# Side-chain edits in a minibinder against a Bauldia phasin

Target, a phasin family protein from Bauldia: MPSTPFEIPEQIREMADRTVEQARKAIGQYIDATQKAVADAEGSARTVRDSAADVGRQALAFVEDNVSASFDFAHRVLQARTVEEIAALQREFLTKQMASLSEQGKSLGEMAGRATSEAMSKIKK

Starting binder, 64 residues: SFLGLAKAQFDTQIFALKLIIDEAKKHGYSDDHEFVKALKELVINVEDLKEKVVDEIIEEEKNN

This is the structural model for those sequences.
Amino acid sequence: MPSTPFEIPEQIREMADRTVEQARKAIGQYIDATQKAVADAEGSARTVRDSAADVGRQALAFVEDNVSASFDFAHRVLQARTVEEIAALQREFLTKQMASLSEQGKSLGEMAGRATSEAMSKIKK
Amino acid sequence: SFLGLAKAQFDTQIFALKLIIDEAKKHGYSDDHEFVKALKELVINVEDLKEKVVDEIIEEEKNN
């Protein structure tokens, strides 16, 4: 059977793209508001502002990056014209994003490990 | 954790794809449309891939 490209009607592509972009923007604004609320709470009351707060803020930044990457993937899928193109996009995204997530997990683990070591140092002496 | 970040990534990916499917259906494009069929198959593939990657991570943590 010949590989027949599906044509995505321009109207569907535009409507779906707007919906995806609006969702991305709303999620980004929600993450920004959450980060501000956390910062305001830290500023008003707490002595535990140190390394633990930094780890939490970094984790939220990684989440925002990952959400953005997922929506970028969706936008690229909207431009695809064949099933083969979608499969290639998925494989490319999987490879790149798994490496990025592994780096993110390692970074957060190292930050948390330093915080624990500092706390243990203070307790021992 | 790496496992938690991986699960969240796949779930966000699935969510974004489902938004596209829902938008197409709102504008009169049925499950029979070739683009909608391709997207639904992609969602299934991402769900299956999520399970495979999760299993591989868990298995890797068991090995020395």
């Amino acid at each position: 059977m010949p590989s027949t490209p599906f044509e995505i009607p321009e109207q569907i592509r535009e409507m779906a793209d707007r919906t995806v972009e609006q969702a991305r923007k709303a999620i980004g604004q929600y993450i920004d508001a959450t980060q501000k609320a956390v910062a305001d709470a830290e500023g008003s009351a707490r002595t535990v502002r140190d390394s633990a707060a930094d780890v939490g803020r970094q984790a939220l930044a990684f989440v925002e990056d990952n959400v953005s990457a997922s929506f970028d993937f969706a936008h690229r899928v909207l431009q695809a014209r064949t099933v083969e193109e979608i499969a290639a996009l998925q494989r490319e995204f999987l490879t790149k994003q798994m490496a990025s997530l592994s780096e993110q997990g390692k970074s957060l683990g190292e930050m948390a490990g330093r915080a624990t070591s500092e706390a243990m140092s203070k307790i021992k002496k | 954790s790496f496992l938690g970040l991986a699960k969240a990534q796949f779930d966000t990916q699935i969510f974004a794809l489902k938004l596209i499917i829902d938008e197409a259906k709102k504008h009169g494009y049925s499950d029979d449309h070739e683009f909608v069929k391709a997207l639904k198959e992609l969602v299934i593939n991402v769900e299956d891939l999520k399970e495979k990657v999760v299993d591989e991570i868990i298995e890797e943590e068991k090995n020395n």

The site was largely helical and hydrophobic. Binder helix 1 ran from target L101, past S70, F71 and F73, to M15 and T19. Helix 2 returned from the target's N-terminal loop at F6 and I8, across V77 and Q90, to L94 and M98. All structures and effects of edits came from computational prediction, and none was measured.

## The central groove and its flanks

L42->S, in helix 2, was predicted to be severely damaging. The leucine had rested against target F73, V77 and Q90, and with serine the binder could not be placed reliably. A small hydroxyl side chain was probably a poor filler for so greasy a recess.

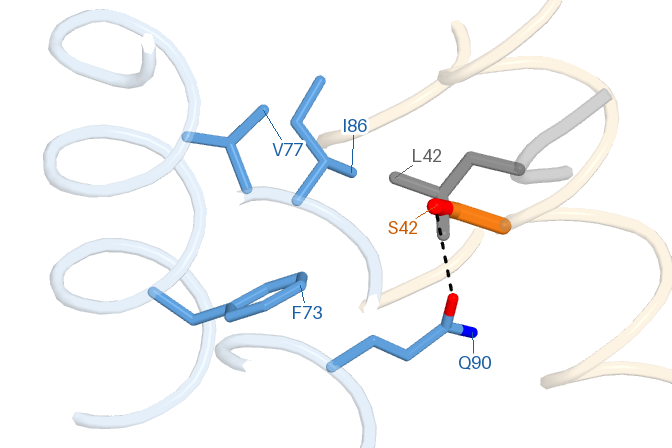
Binder L42->S, with the old side chain gray, the new one orange, and target F73, V77, I86 and Q90 blue. These views use one predicted model apiece and draw its polar contacts as dashes; the text follows the consensus of the predictions, so the two can differ.

A16->V with A24->R, both in helix 1, gave weaker predicted binding than the start. Binder A16 had lain against target F71, while A24 only grazed target I12. No dependable complex emerged. Crowding by valine or a charge near hydrophobic surface could have been responsible, but the edits were not separated.

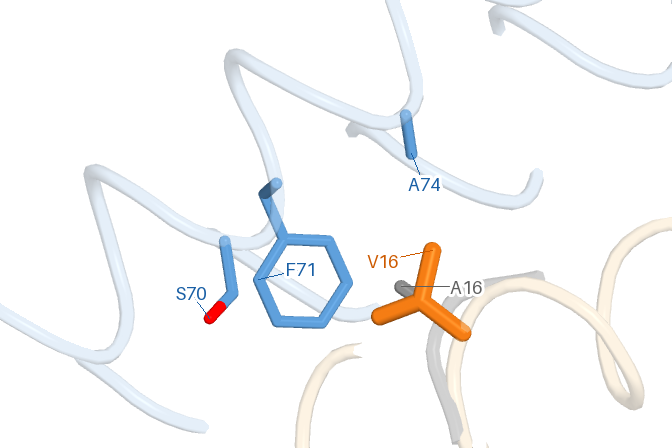
Binder A16->V, overlaid on the earlier design's pose, with target S70, F71 and A74.

A38->L, in helix 2, was expected to hurt badly. Alanine had sat against target F6, and leucine left the binding arrangement uncertain, suggesting there was room for little more than a methyl group. The start remained the running best.

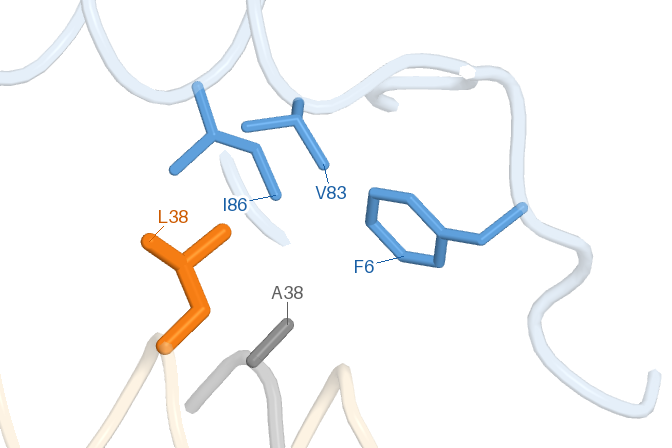
Binder A38->L beside target F6, V83 and I86.

A8->F, in helix 1, was predicted to be advantageous. Alanine had made no consistent contact, whereas the ring reached target V63 and V67, plausibly covering nonpolar surface that had gone unused. Binder N45 also met target Q90. This design became the running best.

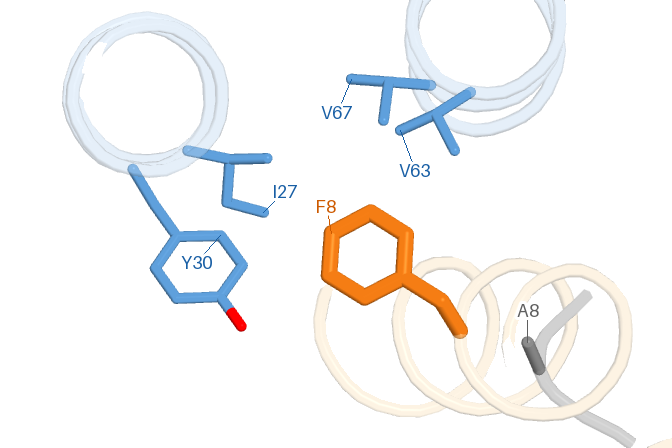
Binder A8->F with target I27, Y30, V63 and V67.

## Aromatic contacts on both helices

With F35->L, early in helix 2, predicted binding was much weaker. The phenylalanine had bridged target loop residues F6 and I8 and helical residues L78 and I86. The leucine design had no convincing docked structure, so hydrophobicity alone was apparently insufficient here.

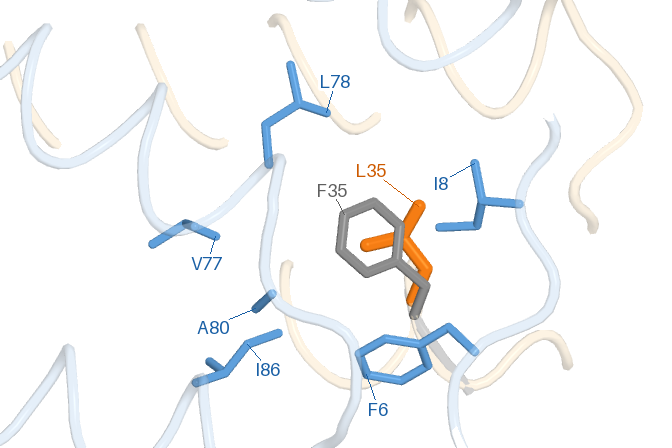
Binder F35->L, superposed on the earlier design's pose, among target F6, I8, V77, L78, A80 and I86.

F15->V, midway along helix 1, was predicted to be damaging. The ring had touched target I27, while valine, probably too short, found no regular partner. Neighboring contacts shifted too, with binder Q13 exchanging its hydrogen bond to target Q97 for one to Q90. F15 stayed.

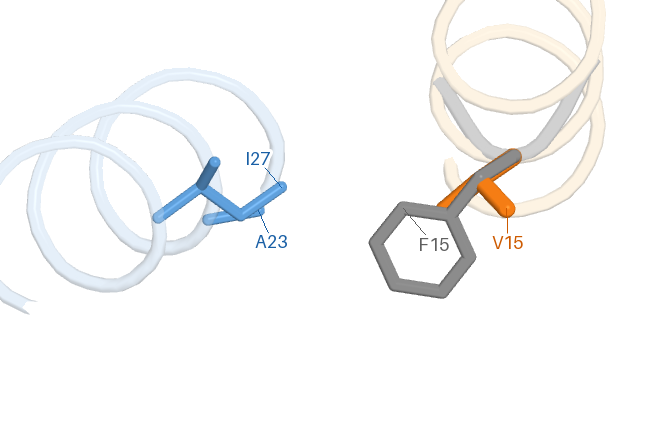
Binder F15->V opposite target A23 and I27.

## The C-terminal stretches of the helices

L49->E, in helix 2, was expected to help and was carried forward alongside F8. Leucine had contacted target L94 and M98. Glutamate kept L94, gave up M98 and hydrogen-bonded to target Q90. Leucine may simply have suited this spot poorly, and since contacts also changed along both helices, the gain could not be assigned to the new bond.

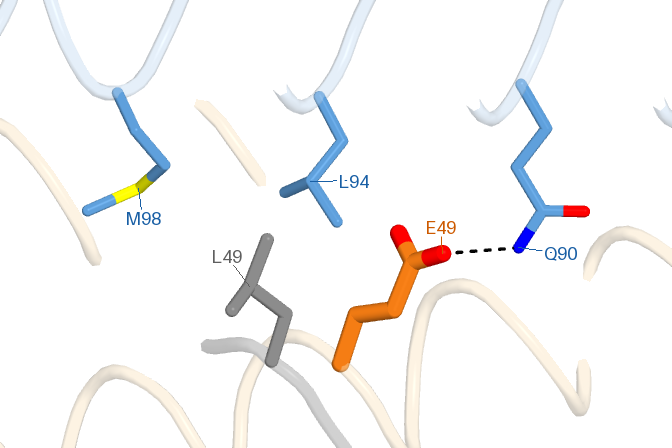
Binder L49->E near target Q90, L94 and M98.

H27->V, at the end of helix 1, weakened predicted binding. Both side chains touched target I12 and M15, so the local contacts offered no explanation. Farther away, binder I20 lost target V20 and binder F35 lost target L78, although binder Y29 gained a hydrogen bond to the target backbone at E7. Histidine was retained.

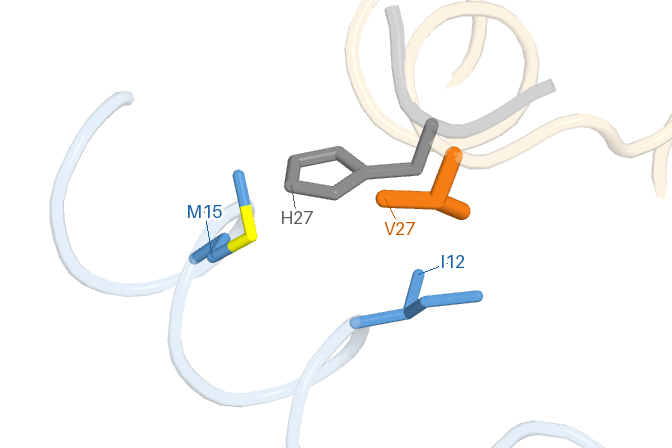
Binder H27->V against target I12 and M15.

## The core and the target's N-terminal segment

L17->W, in helix 1, was predicted to be highly damaging. Leucine had nestled against target F73 and V77, the patch it shared with binder L42. With tryptophan the complex could not be modelled with confidence, most likely because the indole was too bulky.

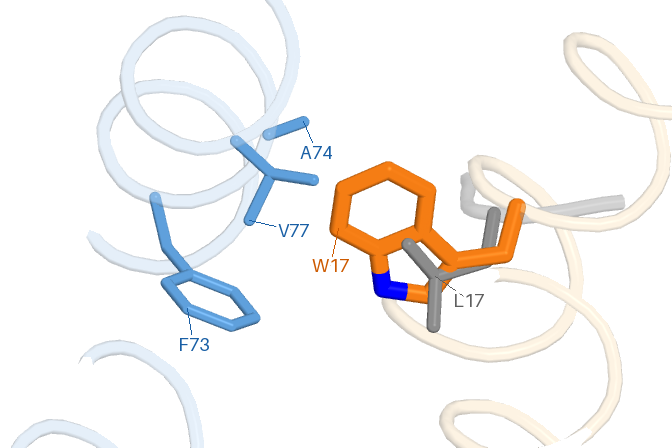
Binder L17->W with target F73, A74 and V77.

L19->V in helix 1 and E34->Y in helix 2 were together expected to hurt. Valine kept the leucine's contact with target V20 and added T19, and tyrosine met target F6 as glutamate had. Elsewhere, binder Q9 lost target F93 and binder F35 lost target L78. Those losses may have mattered, but neither edit could be singled out, and both were dropped.

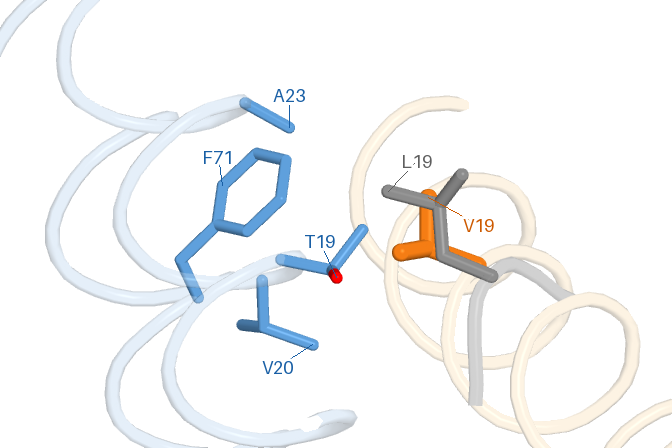
Binder L19->V facing target T19, V20, A23 and F71.

F35->M gave weaker predicted binding. Methionine held target F6 and I8 and picked up P9, but no longer reached L78. Binder H33 also lost its hydrogen bond to the backbone of target E7. Taken with the leucine result, this suggested that a broad, rigid ring best spanned the gap between the target's loop and helix.

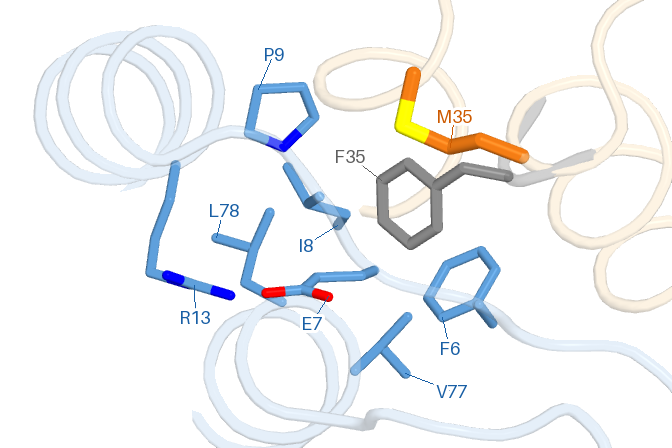
Binder F35->M amid target F6, E7, I8, P9, R13, V77 and L78.

## Along helix 1

F2->D with E23->R was predicted to be very damaging. Binder F2 had covered target L101 and S102, while binder E23 lay along target M15 and A16 and hydrogen-bonded to T19. The design yielded no trustworthy placement. Either the loss of the ring or the charge reversal could have caused this, and the running best still carried only the F8 and E49 changes.

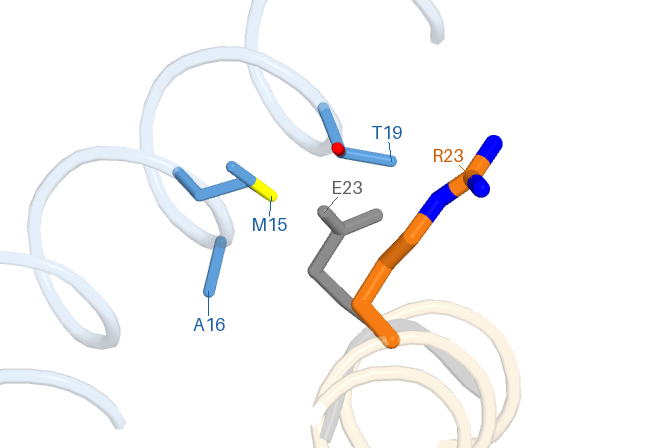
Binder E23->R alongside target M15, A16 and T19.

Q13->P strengthened predicted binding and joined the running best. Proline preserved the glutamine's contacts with target F73 and F93 and added S70. Binder Q9 lost its hydrogen bonding to target S70, while binder N45 gained a bond to target Q90. Proline usually strains a helix, but here its compact nonpolar ring may have suited the aromatic surroundings better than an amide.

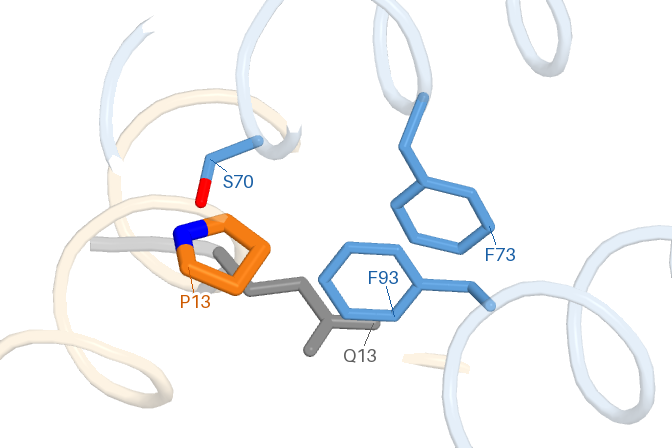
Binder Q13->P with target S70, F73 and F93.

Q9->S with A24->L was predicted to be advantageous, and both were kept. Serine still touched target N66 and L101, although the glutamine's hydrogen bonds to N66 and the Q97 backbone were gone. Leucine reached target I8, where alanine had only brushed I12, and binder F10 gained target L101. Added hydrophobic contact may have outweighed the lost bonds, though each edit's share was unknown.

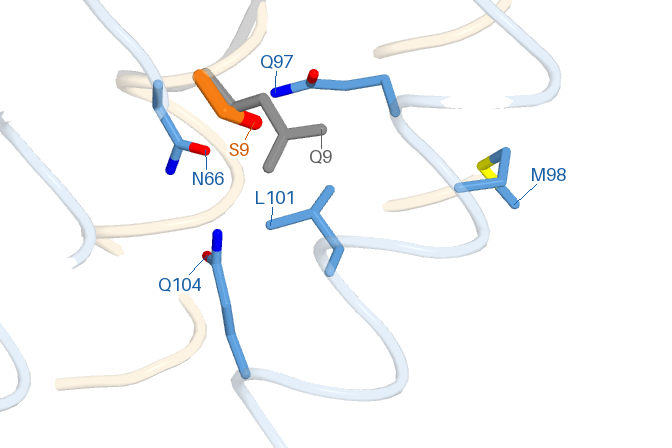
Binder Q9->S among target N66, Q97, M98, L101 and Q104.

## Toward the binder's termini

E49->A was predicted to be tolerated, with no clear gain, so the running best stood. By then glutamate touched only target L94, and alanine did the same. The carboxylate therefore seemed dispensable in this background, consistent with the earlier benefit having come from removing leucine.

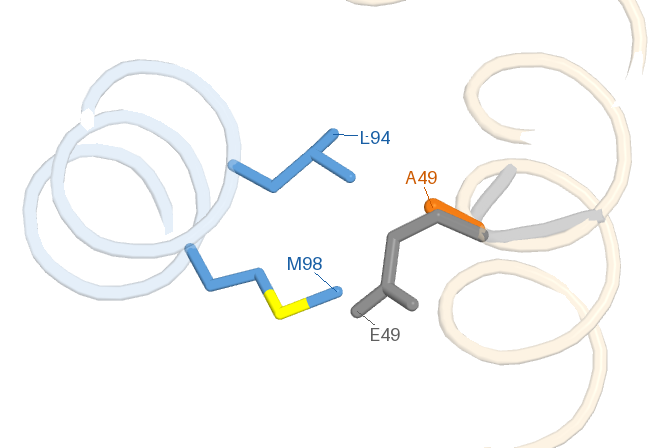
Binder E49->A beside target L94 and M98.

L5->P with F8->M, early in helix 1, left predicted binding about the same, and neither was adopted. Leucine had contacted target F62, V63 and Q104, whereas proline merely skimmed L101. Methionine kept target V63 but lost V67, and binder F2 gained target Q104. The contacts did not explain why this thinner packing cost so little.

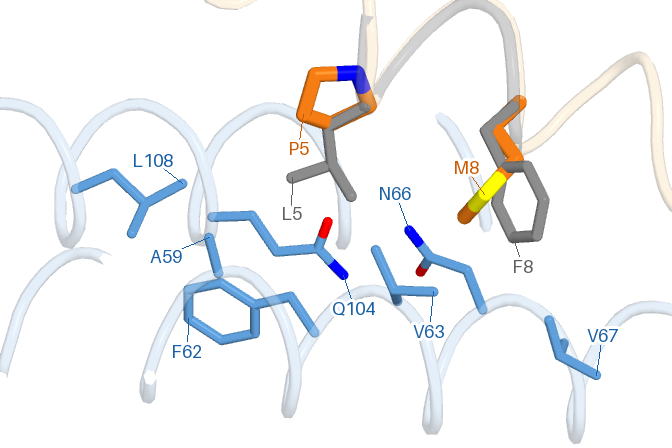
Binder L5->P and F8->M with target A59, F62, V63, N66, V67, Q104 and L108.

## The whole interface

The best design overall combined A8->F, Q9->S, Q13->P, A24->L and L49->E. Its interface was modelled with confidence, and its predicted binding was far stronger than that of the start.

Its sequence: SFLGLAKFSFDTPIFALKLIIDELKKHGYSDDHEFVKALKELVINVEDEKEKVVDEIIEEEKNN

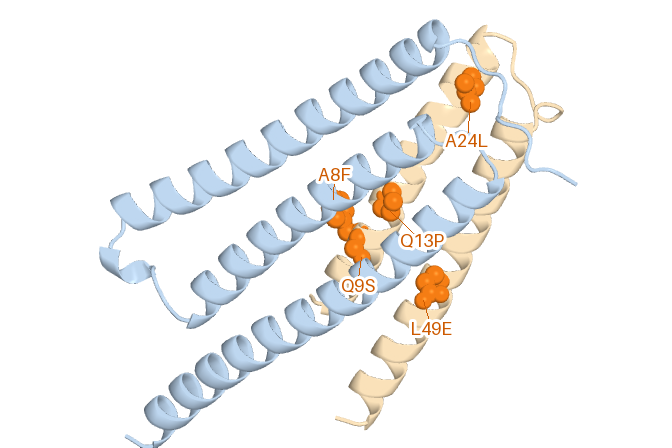
The final complex, with the target pale blue, the binder pale orange and side chains that differ from the start as orange spheres.

The predictions favored a closely fitted hydrophobic face. Binder L17 and L42 carried the center against target F73 and V77, F35 supplied an aromatic bridge from the target's N-terminal loop to L78, and a small A38 sat against target F6. Along helix 1, they preferred phenylalanine to alanine at position 8 and to valine at 15, proline to glutamine at 13, and histidine to valine at 27, and they favored S9 and L24 as a pair. Position 49 accepted glutamate or alanine and did less well with leucine.

They argued against extra bulk at binder positions 17 and 38, a small polar residue at 42, and loss of the ring at 35. The combinations V16 with R24, V19 with Y34, and especially D2 with R23 were also disfavored. Overall, matching the size and shape of nonpolar side chains to the target appeared to matter more than adding hydrogen bonds.